# Recognizing a mixed basic and nonpolar site on holo-[acyl-carrier-protein] synthase

Arginines on a protein surface invite acidic partners, while exposed hydrocarbon favors nonpolar ones, and burying an unpaired charge costs energy. This site on the holo-[acyl-carrier-protein] synthase of Egibacter rhizosphaerae presented an antibody Fv with both kinds of surface side by side.

Target sequence: MVGVGVDAIEIVRVRLALARTPSLVERLWTAAEGVHCTAPDGDLRVGSLATRFAAKEAVAKALGSGFHGFGFTDVEVVANADGKPEVVLHAGAAARAEEEGIARVHLSLSRTRDLALAQAVAVGAPR

Starting Fv: VH: QVQLQQPGAELVKPGASVKLSCKASGYDSEDNGMHWVKQRPGHGLEWIGEIFSELNYTNYNEKIQKKATLTADKSSSTAFMQLSSLTSEDSAVYYCAREDDDPWGAVWGAGTTVTVSS VL: DILLTQSPAILSVSPGERVSFSCRASQSVRNYLHWYQQRTNGSPRLLIKYVSTLFSGIPSRFSGSGSGTDFTLSINSVESEDIANYYCQQSRGRKSTFGSGTKLEIK

Co-folded model of the target and the binder:
């Protein structure tokens, strides 16, 4: 089974939302993502949070369901040894992928100064 | 000062769908989070989910089993919750509440009473 | 899920008495704990945000305290208008949850 998702978000929108509602960091990102996206001085790396936000949206679209039955923290963006972004699915997101016959989700991230973009491709097991 | 207006009542048949509205007024364009809460007669409060229009983000309580779909229309300052495949367990008051100050819950609608009966 | 346990289920006191409502979380919610009042046929009304911060327009007889997993709402001199259900609510987890509530009755 193949699914595709793409999402883009203006980084300023993430910045404004976090300024008004600081608790969103713990609600929308995993603890590991929060640590990764926090500078040593404690400042949030909003661009990095925005790309992960877009990634979670793109993955949910590629799974075909959106965020029904699972939430943002069930889609985790991690970096491999080379710094390449990869997706780890938890709880309800992992269950959805299994139901849809999805073996792997590929992820690509990009951003400009103003815009965060993510694309996700969900692929089934080889026949 | 934000006010949230909800219709007072909706009578629907089992198996049907209903779309509940929550119109915000009195804010200066900061369309922050909107939460939805269910309360069955004689029961406590149950959080259904939230929508942050600025982020195009939704988040749902899994116990609702995809019963609810949250949307918003920024041009009319109105949030919506669609309830599908209605049963008697969906008969309740449904509140909307806005997150104007962190945390949410500073402003609540008066609630819409949904009655599911044949 | 973060379970909020409220005790007791019913408090019955005389006017002018001090009353306290307990809320215990199944895991730490840090300071993301809030208190609501709901009168019969009314919408929930925010009383206290972030454990101890009194919301605008709420009488000063209301106060909150606690941290982590153990929280208290207090009314230092109960008035007849305080007859209502009282709920704690946490906003730390992905899924916001409410306690089961404590009903305040006035003798």
């Amino acid at each position: 089974m193949v699914g595709v998702g793409v999402d883009a978000i203006e980084i300023v929108r993430v910045r404004l939302a976090l300024a008004r509602t600081p608790s969103l960091v713990e609600r929308l990102w995993t603890a590991a993502e929060g640590v990764h996206c926090t500078a040593p001085d404690g400042d949030l790396r909003v661009g990095s949070l925005a790309t992960r936000f877009a990634a979670k949206e793109a993955v949910a679209k590629a799974l075909g369901s959106g965020f029904h039955g699972f939430g943002f923290t069930d889609v985790e963006v991690v970096a491999n040894a080379d710094g390449k972004p990869e997706v780890v699915l938890h709880a309800g997101a992992a269950a959805r992928a299994e139901e849809e016959g999805i073996a792997r989700v590929h992820l690509s991230l990009s951003r400009t100064r103003d815009l965060a973009l993510a694309q996700a491709v969900a692929v089934g097991a080889p026949r | 000062q934000v006010q949230l207006q909800q219709p007072g009542a909706e009578l629907v048949k089992p198996g049907a769908s209903v779309k509940l509205s929550c119109k915000a007024s009195g804010y200066d364009s900061e369309d922050n989070g909107m939460h939805w809460v269910k309360q069955r007669p004689g029961h406590g409060l149950e959080w259904i989910g939230e929508i942050f229009s600025e982020l195009n983000y939704t988040n749902y309580n899994e116990k609702i089993q995809k019963k609810a779909t949250l949307t918003a229309d920024k041009s009319s300052s109105t949030a919506f919750m669609q309830l599908s495949s209605l049963t008697s367990e969906d008969s309740a008051v449904y509140y909307c509440a806005r997150e104007d100050d962190d945390p949410w819950g500073a402003v609540w609608g008066a609630g819409t009473t949904v009655t599911v009966s044949s | 899920d973060i379970l909020l346990t409220q005790s007791p289920a019913i408090l019955s006191v005389s006017p002018g008495e001090r009353v306290s409502f307990s809320c215990r979380a199944s895991q730490s919610v840090r300071n993301y704990l809030h208190w609501y009042q709901q009168r019969t046929n009314g919408s929930p009304r925010l009383l206290i945000k972030y454990v101890s911060t009194l919301f605008s327009g709420i009488p000063s007889r209301f106060s909150g305290s606690g941290s982590g997993t153990d929280f208290t709402l207090s009314i230092n001199s109960v008035e007849s208008e305080d007859i209502a259900n009282y709920y704690c609510q946490q906003s730390r987890g992905r899924k916001s949850t409410f306690g089961s509530g404590t009903k305040l009755e006035i003798k």

HC and LC mark the binder's heavy and light chains, and residues without a chain label belong to the target. Numbering is sequential along each chain. All structures were computer models, and the effects on binding were predicted from them rather than measured.

At the start, HC L55 and HC Y57 of CDR-H2 covered a nonpolar patch formed by V14, A17, L28, F53 and F72. Around it, salt bridges joined HC E30 to R20, HC E50 and HC E99 to R27, and LC R30 to E26. Each round mutated the reference, meaning the best design up to that point.

## 1. HC L55W with LC R92K

Placed in the starting design, HC L55W and LC R92K shifted predicted binding sharply for the worse. HC L55 had rested against V14, A17 and F53, whereas LC R92 only grazed E26 and R27. The variant could not be placed reliably on the target. An indole may have been too bulky for the leucine's site, although the mutations were not tested separately.

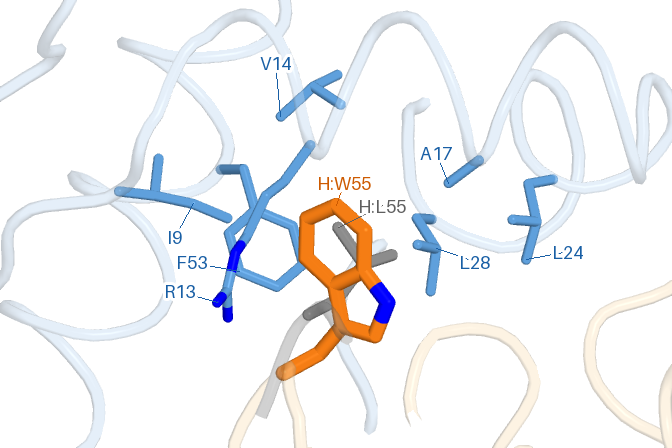
HC L55W near V14, A17 and F53, with the old side chain gray, the new one orange and target residues blue. The close-ups each come from a single predicted structure, whose polar contacts are dashed; the text follows the consensus of the predictions, so the two can differ.

## 2. LC Y32H

LC Y32H was predicted to be affinity-neutral and was not kept. The tyrosine had brushed S23 and E26, and the histidine formed a hydrogen bond to E26. Elsewhere, HC E62 lost contact with G69. A new hydrogen bond may gain little when it replaces bonds to water.

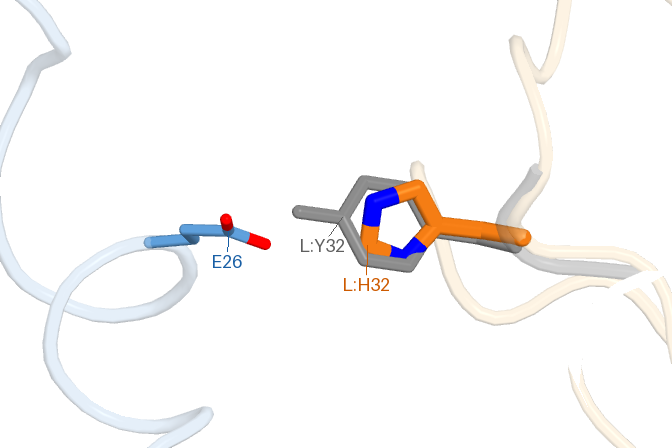
LC Y32H beside E26, with the old binder laid onto the new pose.

## 3. LC G93E

Carrying LC G93E, the binder was expected to bind less well than the reference. This CDR-L3 glycine had made no persistent contact, and the variant had no dependable pose, so contacts did not explain the loss. The loop may have needed glycine's small size or backbone freedom.

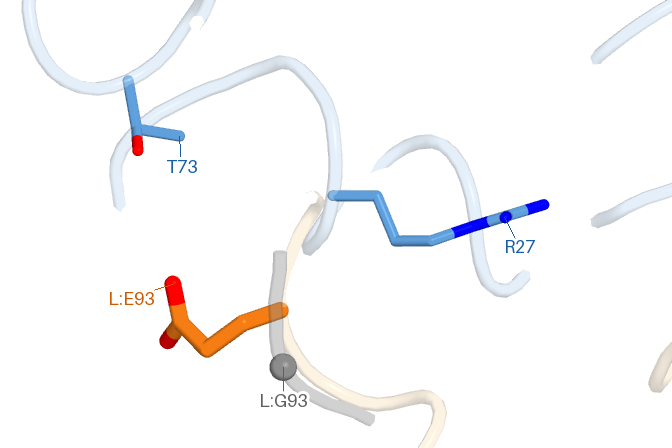
LC G93E with R27 and T73.

## 4. HC N32E/D102E

In the models, HC N32E/D102E appeared to compromise binding. HC E32 turned a packing contact with R20 into a salt bridge. However, HC D102 had touched P22 and hydrogen-bonded to the S23 backbone, and the longer glutamate held neither contact. That loss may have outweighed the new charge pair.

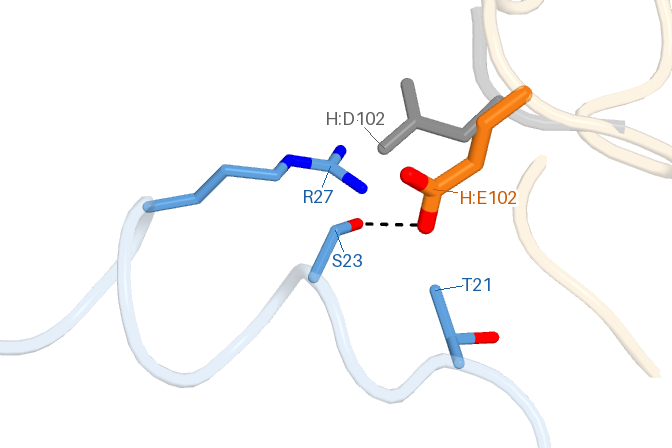
HC D102E near T21, S23 and R27, with the old binder laid onto the new pose.

## 5. HC L55Y/N56T

The computed verdict on HC L55Y/N56T was greatly reduced binding. HC L55 had occupied the nonpolar patch, while HC N56 had scarcely reached E57, and no reliable pose emerged for their replacements. As in round 1, an aromatic ring in the leucine's place was the likelier cause, though unproven.

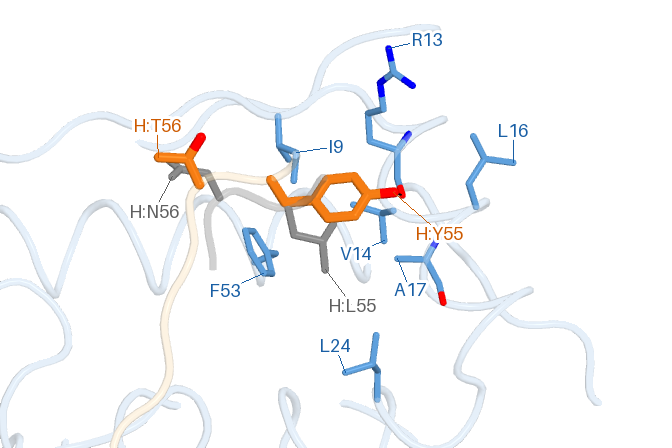
HC L55Y/N56T near I9, V14, A17 and F53.

## 6. HC E99D

HC E99D shifted predicted binding favorably and gave a new reference. The shorter acid kept the salt bridge to R27, and the pose moved. HC F52 gained contact with T21 and R27, and HC D101 with T21, while the HC D102 bond to the S23 backbone and the LC R30 bridge to E26 were lost. With charge unchanged, the benefit probably came from how the binder was seated.

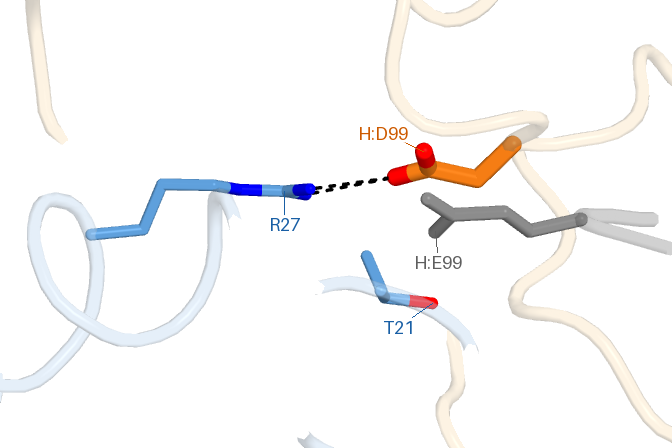
HC E99D with T21 and R27.

## 7. LC V51A

LC V51A was classed as neutral for predicted affinity, and the reference stood. Neither side chain made lasting contact from this CDR-L2 position, so trimming it presumably removed nothing the interface used.

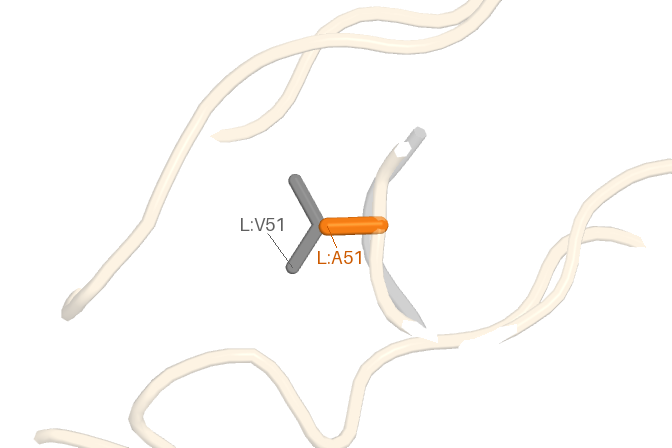
LC V51A, with no target residue close enough to be drawn.

## 8. HC L55P/Y57D

With HC L55P/Y57D, the binder was severely impaired in modelled binding. The original pair had covered V14, A17, F53, L28 and F72, and the variant's placement was uncertain. Proline constrains the backbone and aspartate brings charge to a nonpolar surface, so either could have disrupted this region.

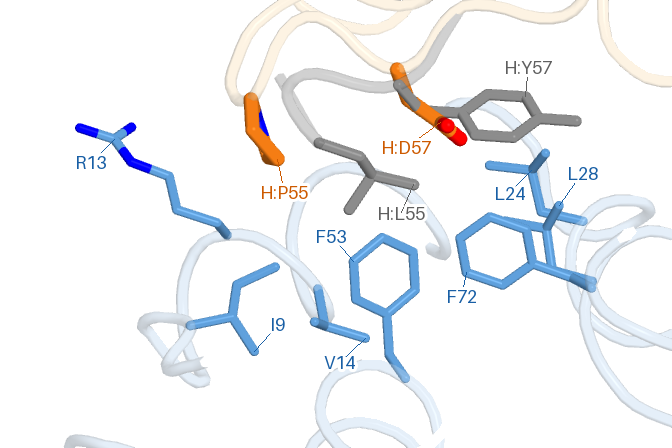
HC L55P/Y57D near V14, L28, F53 and F72, with the variant laid onto the earlier design's pose.

## 9. HC N32Q/D101E

By prediction, HC N32Q/D101E appeared to weaken binding. HC N32 now had a hydrogen bond to R20, which glutamine reduced to simple packing. HC D101 had nestled against T21, P22 and S23, bonding to the serine's backbone and side chain, but glutamate found no stable contact. HC F52 also left T21. A new bond from HC D102 to S23 apparently did not compensate.

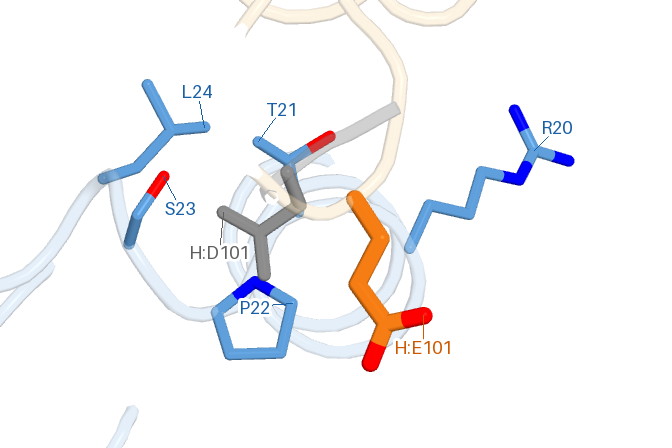
HC D101E beside T21, P22 and S23.

## 10. HC E54L

The verdict on HC E54L was improved predicted binding, and the mutation joined the reference. The glutamate had lain against R13 in a salt bridge. Leucine instead packed against L16 and A17, while its backbone hydrogen-bonded to R13. Covering this nonpolar helix surface was plausibly worth more than the charge pair.

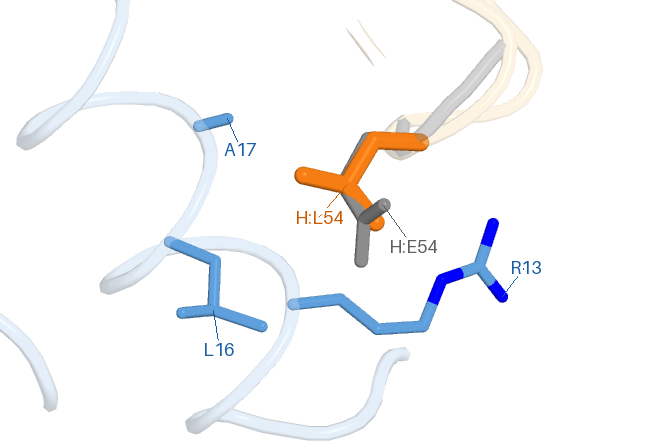
HC E54L with R13, L16 and A17.

## 11. HC D101T

Introduced into the reference, HC D101T moved computed binding unfavorably. Threonine gave up the packing along T21 to S23 and the hydrogen bonds to S23, and merely skimmed R20. HC D102 moved against T21 and P22, and a bridge from HC D28 to R20 disappeared. Together with round 9, this suggested a need for both aspartate's carboxylate and its short reach.

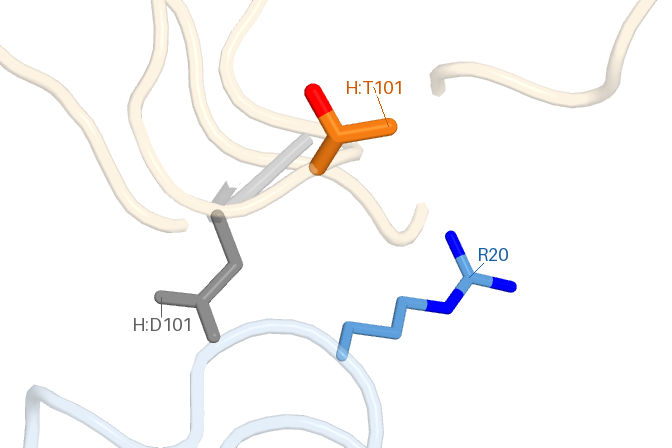
HC D101T near R20, with the old binder laid onto the new pose.

## 12. HC Y57F

HC Y57F was predicted to be strongly affinity-reducing. Phenylalanine still lay against L28 and F72, as tyrosine had. Elsewhere, LC R94 gained contact with F70, and HC D28 lost its bridge to R20. The hydroxyl evidently mattered, but these contacts did not account for so large an effect.

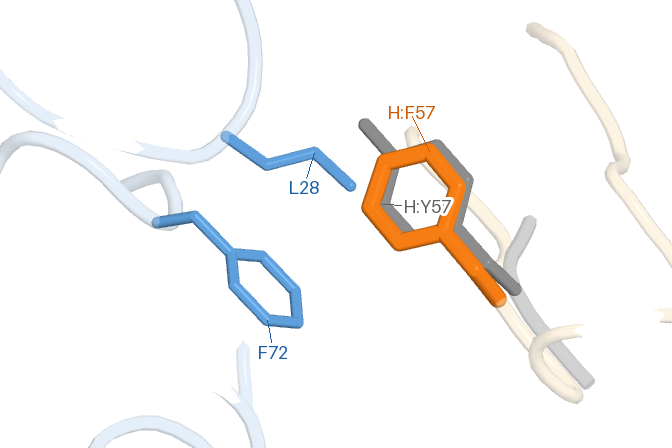
HC Y57F with L28 and F72.

## 13. HC N32Y/W104R

Bearing HC N32Y/W104R, the binder improved in predicted binding and became the reference. HC Y32 packed against R20 in place of the asparagine's hydrogen bond, and HC D31 took over from HC D28 in bridging to that arginine. R13 gained a salt bridge from HC E30 and packing from HC L54, while HC F52 left T21.

Aromatic rings suit arginine's flat guanidinium group, which may explain the gain. Neither residue at HC position 104 held a target contact, but an indirect contribution could not be excluded.

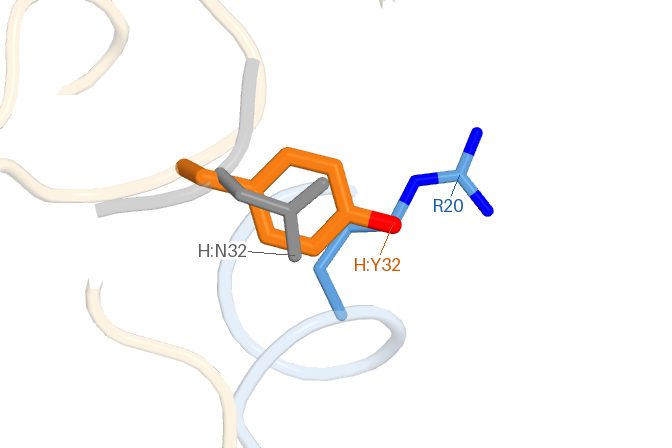
HC N32Y beside R20.

## 14. HC Y32E/L54W

In the calculations, HC Y32E/L54W appeared to compromise binding badly. HC E32 only grazed R13 and R20, losing the tyrosine's packing. HC W54 still touched R13 but lost the backbone bond to it, along with the contacts to L16 and A17. HC D99 parted from R27, and HC D101 from T21 and the S23 backbone. New packing by HC F52, HC L55 and HC D100 did not offset this. The large indole may have unseated the loops, though either mutation could have contributed.

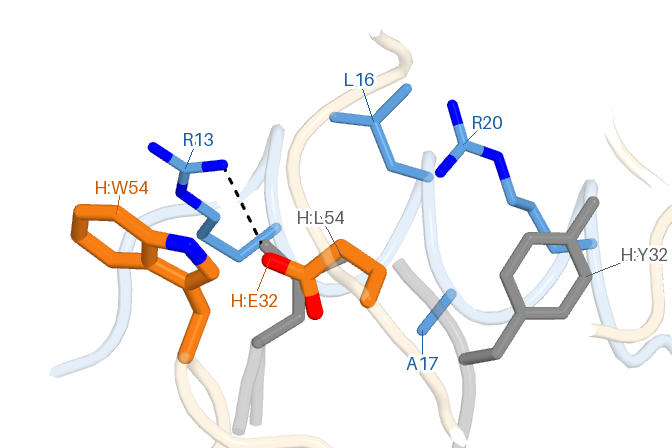
HC Y32E/L54W with R13, L16, A17 and R20.

## 15. HC D101T

Tried on the newer reference, HC D101T again drew a verdict of reduced predicted binding. Threonine made only glancing contact with R20 and S23, replacing the aspartate's packing and hydrogen bonds. This time no other contacts changed, which strengthened the case for a local effect.

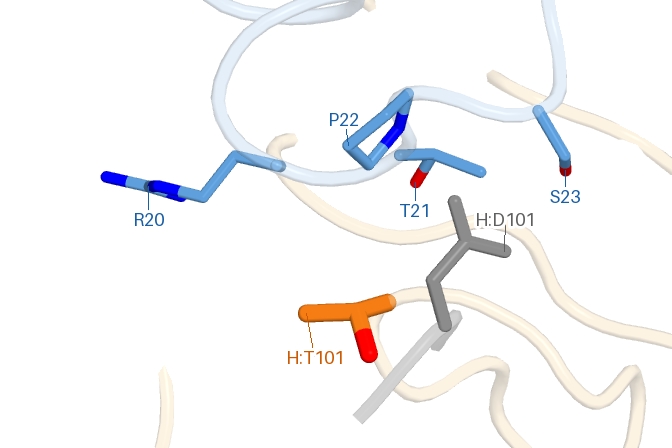
HC D101T near R20, T21, P22 and S23.

## 16. HC M34V/F52L

HC M34V/F52L shifted modelled binding favorably, and both mutations were kept. HC F52 had packed against A17 and L24, which leucine touched only lightly, and HC position 34 had no steady contact before or after. HC L55 gained contact with R13. Smaller side chains may have let CDR-H2 settle, but the contacts neither explained the gain well nor singled out one mutation.

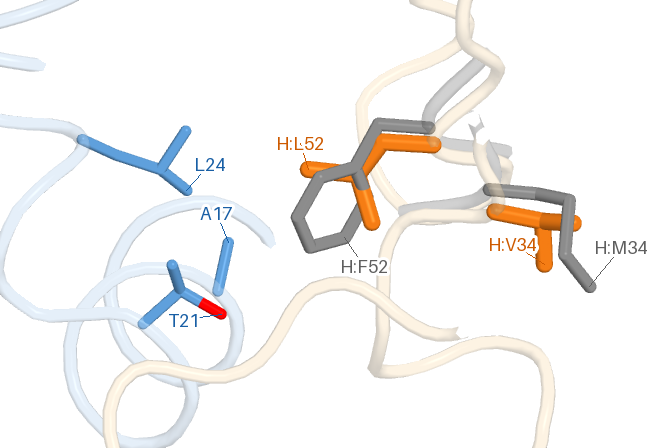
HC M34V/F52L with A17, T21 and L24.

## The resulting design

The best design came from round 16 and carried HC N32Y/M34V/F52L/E54L/E99D/W104R with an unchanged LC. It was predicted to bind far better than the starting Fv, and its interface was modelled with confidence.

Final Fv: VH: QVQLQQPGAELVKPGASVKLSCKASGYDSEDYGVHWVKQRPGHGLEWIGEILSLLNYTNYNEKIQKKATLTADKSSSTAFMQLSSLTSEDSAVYYCARDDDDPRGAVWGAGTTVTVSS VL: DILLTQSPAILSVSPGERVSFSCRASQSVRNYLHWYQQRTNGSPRLLIKYVSTLFSGIPSRFSGSGSGTDFTLSINSVESEDIANYYCQQSRGRKSTFGSGTKLEIK

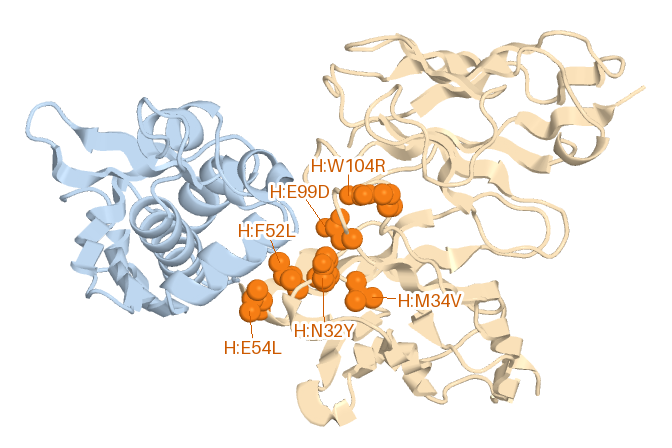
The final complex, with the target pale blue, the binder pale orange and side chains that differ from the start as orange spheres.

The predictions favored a nonpolar center built from CDR-H2: HC L54 against L16 and A17, HC L55 among I9, V14, A17 and F53, and HC Y57, complete with its hydroxyl, against L28 and F72. Around this center they favored short acids in CDR-H3, with HC D99 paired to R27 and HC D101 hydrogen-bonded to S23. The preferred design also met R20 with the ring of HC Y32 and the charge of HC D31, R13 with HC E30, and E26 with LC R30 and LC Y32.

The predictions argued against phenylalanine at HC 57, threonine at HC 101 and glutamate at LC 93. On the weaker evidence of paired mutations, they also disfavored bulky aromatics at HC 54 or 55, proline at HC 55, aspartate at HC 57, and glutamate at HC 32, 101 or 102. Overall, they favored side chains whose size and reach fitted the local surface over simply adding acids opposite the arginines.